Substitutions in a minibinder against a zinc-finger domain-containing protein

The target was a zinc-finger domain-containing protein from the Bacillus cereus group.

Target sequence: MQAKEKRIKILDLQDYHCKKCDFYGKSYKYCINKCEIGKEIYQLGIKLFEKEANDKIKRREKWKEHCRRAVVMREQGMSYYQISKILDCDSGSLYKYLKKSDFYN

Starting binder sequence: SNEELERILSMQAELDQSIPGEPEIASLGAELFEELKKPNPDSDRVADLASEMVQVGERTLSPEEEDRLSLIKFIAIEAGQRLLRSELQ

A model of the two together, with the target as the first chain:
Amino acid sequence: MQAKEKRIKILDLQDYHCKKCDFYGKSYKYCINKCEIGKEIYQLGIKLFEKEANDKIKRREKWKEHCRRAVVMREQGMSYYQISKILDCDSGSLYKYLKKSDFYN
Amino acid sequence: SNEELERILSMQAELDQSIPGEPEIASLGAELFEELKKPNPDSDRVADLASEMVQVGERTLSPEEEDRLSLIKFIAIEAGQRLLRSELQ
Repeated sequence: MQAKEKRIKILDLQDYHCKKCDFYGKSYKYCINKCEIGKEIYQLGIKLFEKEANDKIKRREKWKEHCRRAVVMREQGMSYYQISKILDCDSGSLYKYLKKSDFYN
Repeated sequence: SNEELERILSMQAELDQSIPGEPEIASLGAELFEELKKPNPDSDRVADLASEMVQVGERTLSPEEEDRLSLIKFIAIEAGQRLLRSELQ
């Protein structure tokens, strides 16, 4: 099951069941431990977290590399737009990540 | 809405009750809930904070604290789903 399908499944379970449930929003411990629908949401959700964590690591490494290259290109007088075309990335995102100094470390 | 705020406050209260003595998790949770309360939450920031909170929990909580880790993970799932429901997807 792809990640998009898992997200939709969780929404459907919540809309069909949890919105009508007296414990939802009051006792998440009940939802995890005593409710079969809550357990299914949990199991789908952990699988999404594992994938998202791996994708985030790859995304952080990609943007650290982009930012390192972009600093040099900025010193050469290039605009964010010109740099984004060379790096094949979104210029708004490039500007955003360049403002986050922890992406250079 | 008032209903969404109440759910966010309930998540925050349940997390705070479950992790006494875990200051890094508490700090990440506080940042997560403050972002969720904004009228226009940053979905990347919510995802980052939720994921980091789970990773810290996995590193720092003992196997006997599995219920607390499961609760942290369920709250992280709920936070991600709230952004999806707000039709920012």

All structures and effects here are computational: a prediction, not an experiment, decided how each variant ranked.

The first variant changed binder Gln81, which lay against target Ile10 from helix 4, to Asn. It was computed to be neutral, so the starting design remained the parent, the best design so far. The shorter amide touched target Leu11 and hydrogen bonded to target Gln14, apparently an even trade.

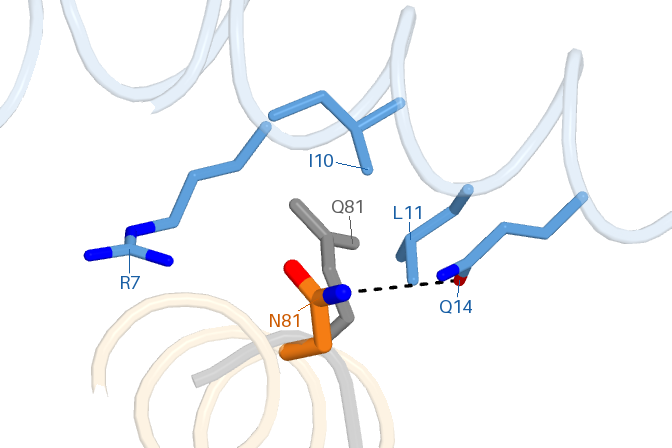
Gln81 to Asn, with the old side chain gray, the new one orange, and target Arg7, Ile10, Leu11 and Gln14 blue. In every panel, a dashed line is a polar contact in that particular model; only those that persist from model to model count as bonds in the text.

Next, Ser10 to Thr in helix 1 was paired with Glu78 to Gln in helix 4. The serine had hydrogen bonded to the backbone of target Gly25, and the glutamate to target Gln14 and Tyr24. The pair was computed to be favorable and became the parent. Thr10 kept the backbone bond and added contact with target Lys26 and Tyr28, while Gln78 still bonded to target Gln14 and also met Tyr28. Either the added methyl group or the removed charge could have helped.

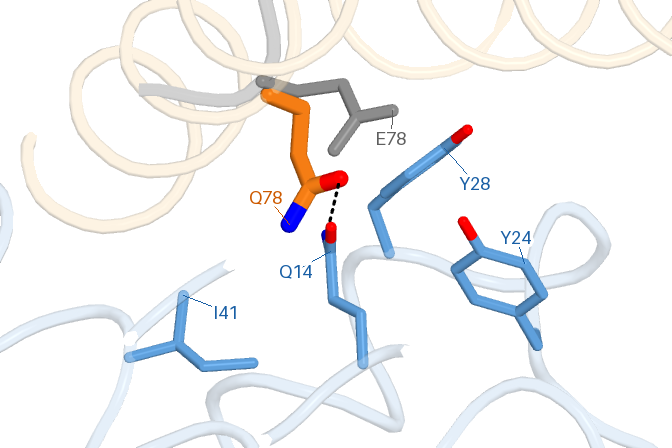
Glu78 to Gln, with target Gln14, Tyr24 and Tyr28.

Phe74 to Leu came with Gln78 to His. The helix 4 phenylalanine had nestled among target Tyr28, Cys31, Ile32, Ile41 and Tyr42, near the glutamine's bond to target Gln14. This variant was computed to be unfavorable and was dropped. It could not be placed reliably on the target, so poorer filling of that hydrophobic patch was only one possible cause.

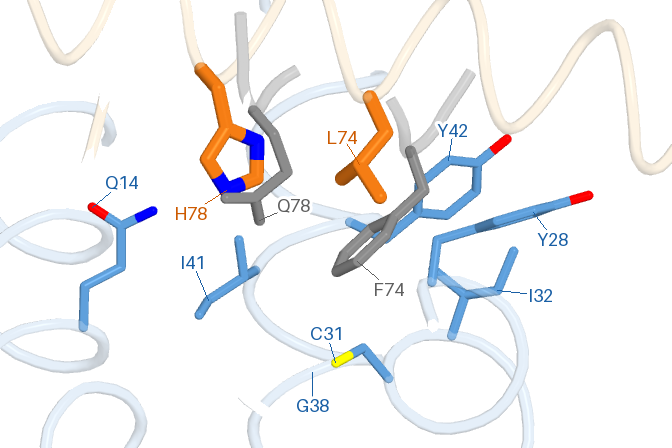
Phe74 to Leu and Gln78 to His, with target Gln14, Tyr28, Ile32 and Tyr42.

Ala50 to Leu in helix 3 and Ser70 to Lys in helix 4 lengthened residues that touched target Phe49 and Tyr42, respectively. Computed to be favorable, the combination was carried forward. Both residues kept their partners, and their longer carbon chains may have covered the aromatic rings better.

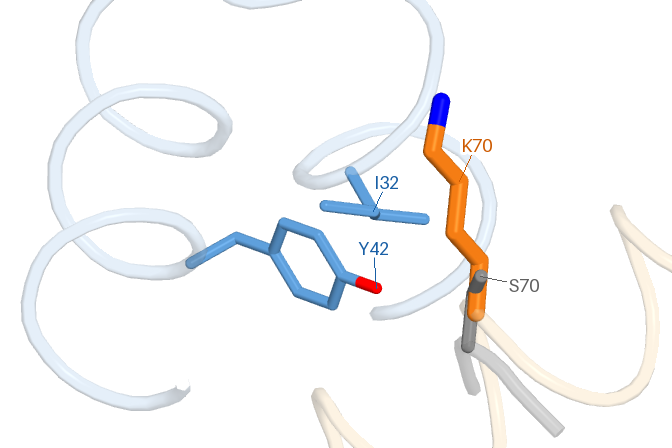
Ser70 to Lys, with target Ile32 and Tyr42.

Another variant combined Thr10 to Ser, Gln78 to Leu and Ser86 to Phe. Thr10 had rested on target Gly25, Lys26 and Tyr28, Gln78 had bonded to target Gln14, and Ser86 in helix 4 had no lasting partner. The set was computed to be unfavorable, and the parent stood. Ser10 hydrogen bonded to target Tyr28 but packed less widely, Leu78 lay on target Tyr24 and Tyr28 without a hydrogen bond, and Phe86 found no partner. The cost could not be assigned to one substitution.

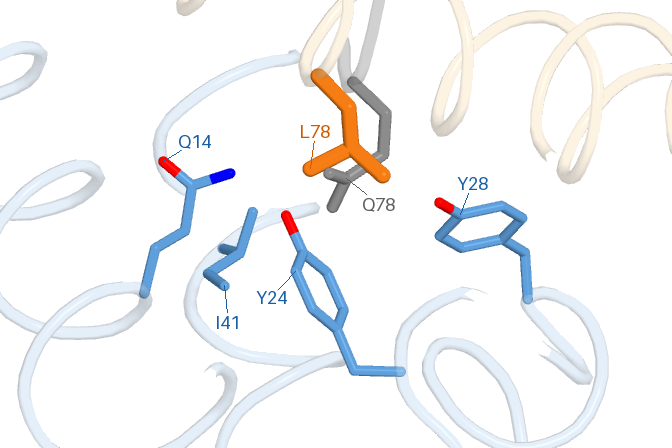
Gln78 to Leu, with target Gln14, Tyr24 and Tyr28.

In helix 3, binder Ser51, which only grazed target Phe49 and Ala53, was changed to Ile. This single substitution was computed to be favorable and was kept. Isoleucine settled against target Ala53 and Lys56, probably because its larger nonpolar side chain bridged a gap that serine left open.

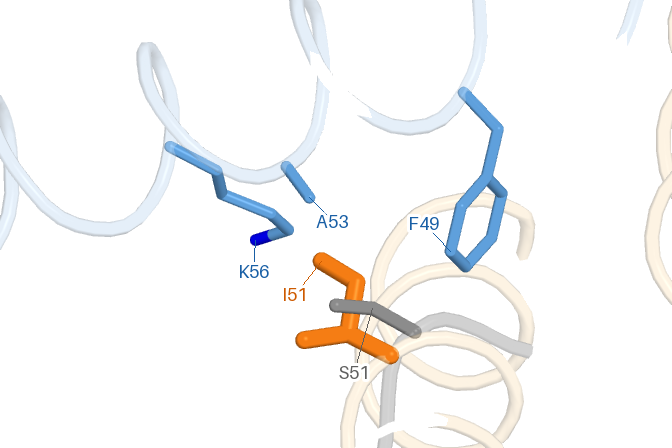
Ser51 to Ile, with target Phe49, Ala53 and Lys56.

Helix 4 then received Lys73 to Tyr, Ile75 to Met and Ile77 to Val. Lys73 and Ile77 had both contacted target Tyr42 and Ile46, with Ile77 also covering target Gly45, while Ile75 merely brushed target Tyr28. The result was computed to be strongly unfavorable and was discarded. No dependable arrangement of the complex emerged. A bulky ring at 73 or a shorter branch at 77 might have spoiled the close fit between helices.

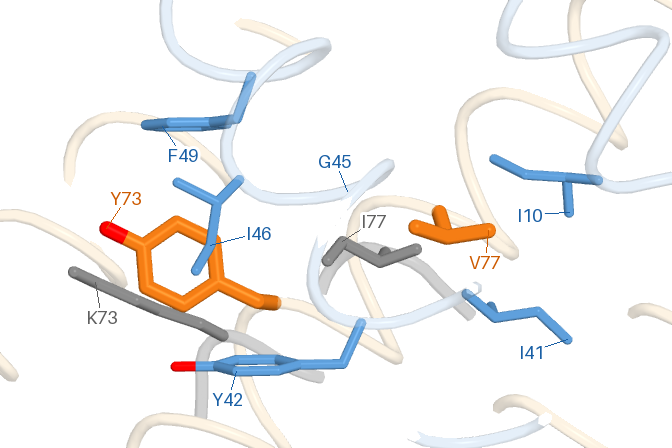
Ile77 to Val and Lys73 to Tyr, with target Tyr42, Gly45 and Ile46.

Glu14 to Lys, Ile51 to Ser and Ile77 to Leu followed. From helix 1, Glu14 had hydrogen bonded to the backbone of target Tyr28 and Lys29, while the isoleucines lay around target Ala53 and Gly45, respectively. These changes were computed to be strongly unfavorable, gave no trustworthy complex and were not kept. Lysine cannot accept backbone hydrogen bonds as a carboxylate does, which plausibly compounded the loss of Ile51.

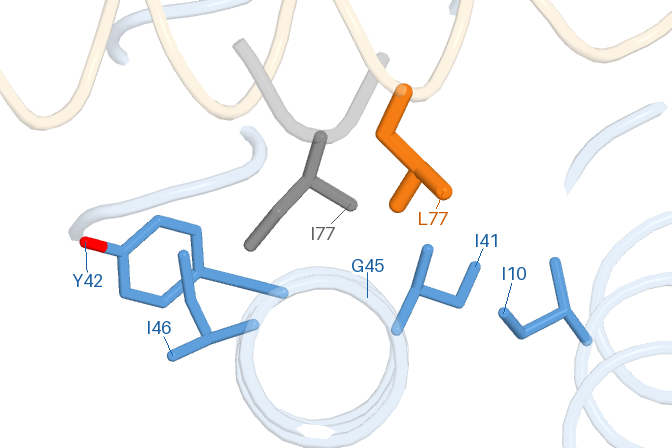
Ile77 to Leu, with target Tyr42, Gly45 and Ile46.

Leu9 to Glu was combined with Glu14 to Lys and Phe74 to Gln. Leu9 in helix 1 had no regular partner, Glu14 held the target backbone, and Phe74 occupied the patch around target Ile32. This variant, too, was computed to be strongly unfavorable and was set aside. Its placement was uncertain, but Lys14 had now appeared in two large losses, and a polar amide may also have suited the hydrophobic patch poorly.

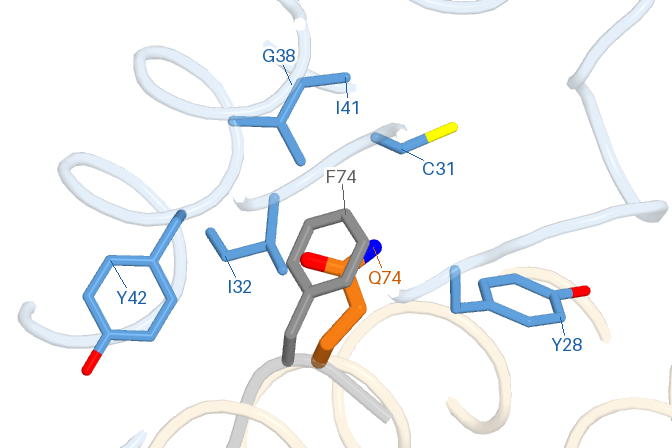
Phe74 to Gln, laid onto the parent's pose, with target Tyr28, Ile32, Ile41 and Tyr42.

The next variant carried Leu50 to Ala and, in helix 4, Arg68 to Asp and Leu84 to Phe. Leu50 had touched target Phe49 and Leu84 target Arg7, while Arg68 made no consistent contact. Together they were computed to be favorable, giving a new parent. Asp68 formed a salt bridge with target Lys29, and Phe84 spread across target Lys4, Arg7, Ile8 and Leu11. Charge pairing and broader packing probably outweighed the weakened contact at 50, though neither was tested alone.

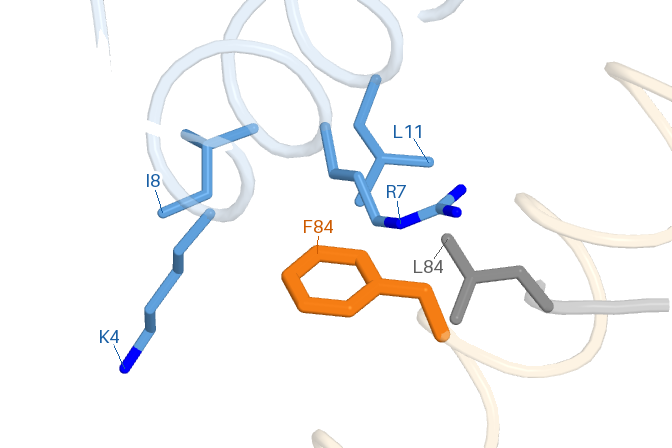
Leu84 to Phe, with target Lys4, Arg7, Ile8 and Leu11.

Ile77 to Leu and Gln78 to Ser altered the residue covering target Tyr42, Gly45 and Ile46 and the one bonded to target Gln14. The effect was computed to be neutral, leaving the parent in place. Leucine covered the same surface, and serine made no stable contact, suggesting that the hydrogen bond was dispensable.

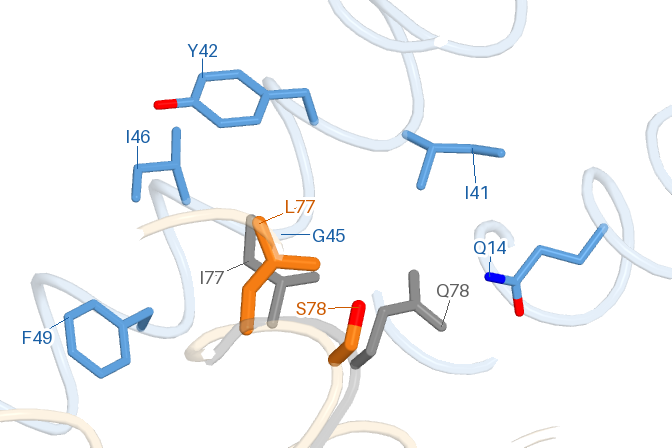
Ile77 to Leu and Gln78 to Ser, with target Gln14, Tyr42, Gly45 and Ile46.

Gln12 to Glu and Leu15 to Phe involved helix 1 residues with no persistent target contact. They were computed to make little difference and were not adopted. Neither new side chain engaged the target, which likely explained the result.

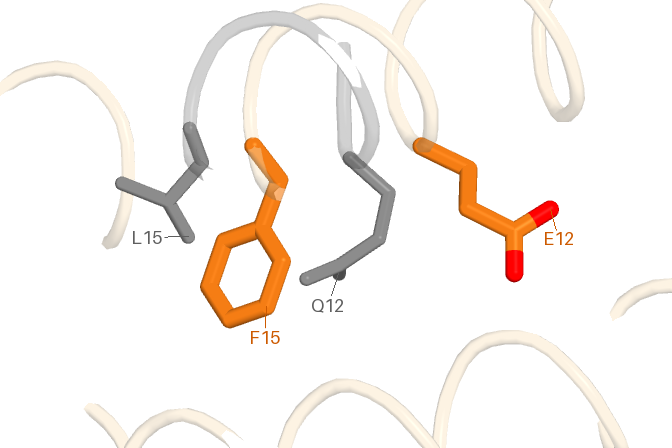
Gln12 to Glu and Leu15 to Phe, with no target residue near enough to draw.

Phe74 to Ile was made alone, replacing the ring that sat among target Tyr28, Ile32, Ile41 and Tyr42. The substitution was computed to be neutral, and Phe74 stayed. Of those partners, isoleucine retained only Ile32. The contacts did not explain this tolerance, but an aromatic ring was evidently not required in this parent.

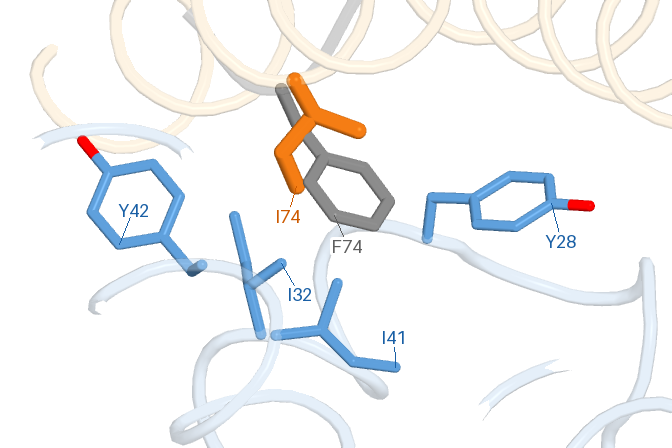
Phe74 to Ile, with target Tyr28, Ile32, Ile41 and Tyr42.

Ala50 to Phe, Ile51 to Met and Phe84 to Asp were then combined. Ala50 had skimmed target Phe49, Ile51 now reached target Phe49, Ala53, Lys56 and Ile57, and Phe84 covered the target's first helix. The variant was computed to be strongly unfavorable and was abandoned. Phe50 gained little, Met51 lost target Lys56 and Ile57, and Asp84 kept only target Arg7, forming a salt bridge. That ion pair presumably could not repay the packing lost at 51 and 84.

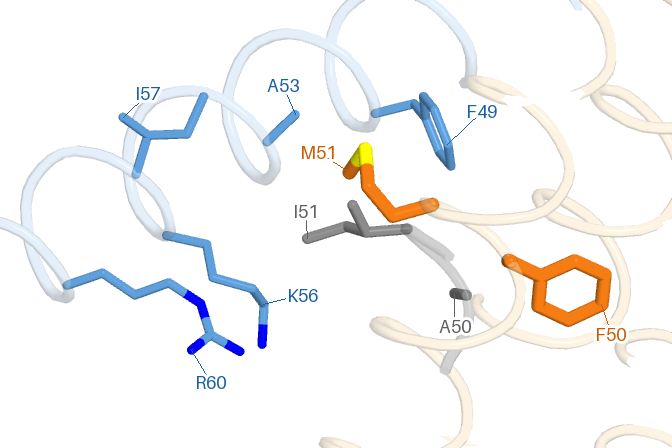
Ile51 to Met and Ala50 to Phe, with target Phe49, Ala53, Lys56 and Ile57.

Gln78 to Leu, this time alone, replaced the amide bonded to target Gln14. It was computed to be neutral and was not retained. Leucine leaned on target Tyr28 instead, so nonpolar contact may have compensated. The earlier loss involving Leu78 perhaps arose from its companion substitutions or its different parent.

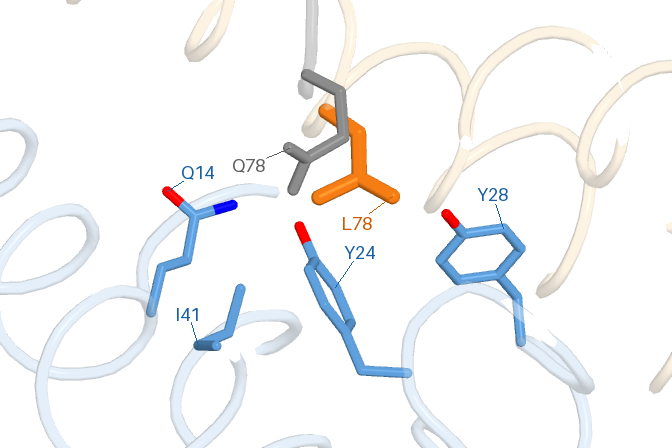
Gln78 to Leu, with target Gln14, Tyr24, Tyr28 and Ile41.

Binder Arg7 to Gln, in helix 1, accompanied Thr10 to Glu and Gln81 to Ser. The arginine had contacted target Tyr24 and Tyr28, the threonine target Tyr28, and the glutamine target Arg7 and Ile10. The parent stayed, as the net effect was computed to be neutral. Gln7 preserved the arginine's contacts and Glu10 hydrogen bonded to target Tyr28, possibly offsetting the faint contact left at Ser81.

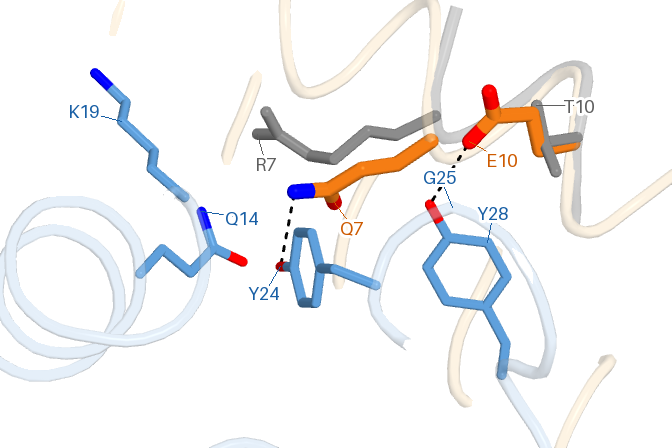
Binder Arg7 to Gln and Thr10 to Glu, with target Tyr24, Gly25 and Tyr28.

Lys70 to Met replaced a residue that lay on target Tyr42 and hydrogen bonded to target Asn33 and the backbone of target Ile32. The change was computed to be neutral and was left out. Methionine packed against the same residues, suggesting that a long side chain mattered more here than charge.

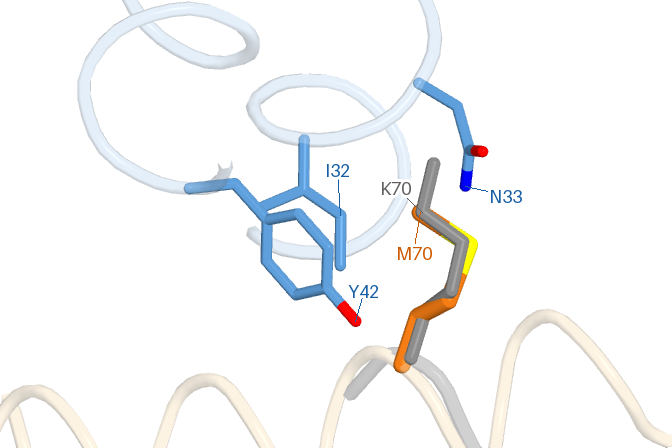
Lys70 to Met, with target Ile32, Asn33 and Tyr42.

The best design therefore carried Ser10 to Thr, Ser51 to Ile, Arg68 to Asp, Ser70 to Lys, Glu78 to Gln and Leu84 to Phe. It was computed to be far more favorable than the start, with a confidently predicted interface.

Final binder sequence: SNEELERILTMQAELDQSIPGEPEIASLGAELFEELKKPNPDSDRVADLAIEMVQVGERTLSPEEEDDLKLIKFIAIQAGQRLFRSELQ

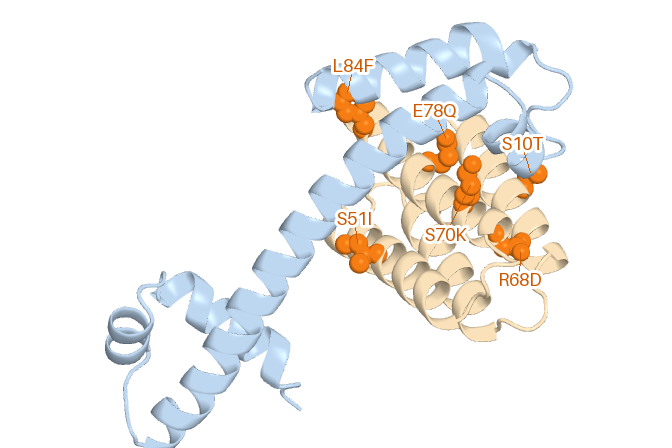
The final complex, with the target pale blue, the binder pale orange and side chains that differ from the start as orange spheres.

Overall, the predictions favored broad nonpolar coverage of this target. The clearest case was isoleucine at binder position 51, against target Phe49, Ala53, Lys56 and Ile57. Phenylalanine at 84 over the target's first helix, aspartate at 68 beside target Lys29, threonine at 10 and a long side chain at 70 all belonged to favorable combinations. Hydrophobic residues lined the surface around target Tyr42, with Phe or Ile accepted at 74 and Ile or Leu at 77, while binder Glu14 held the target backbone. Position 78 tolerated Gln, Ser or Leu. The predictions argued against serine at 51 and, on evidence from combined substitutions only, against lysine at 14, glutamine at 74, aspartate at 84, and reshaping 73, 75 and 77 together.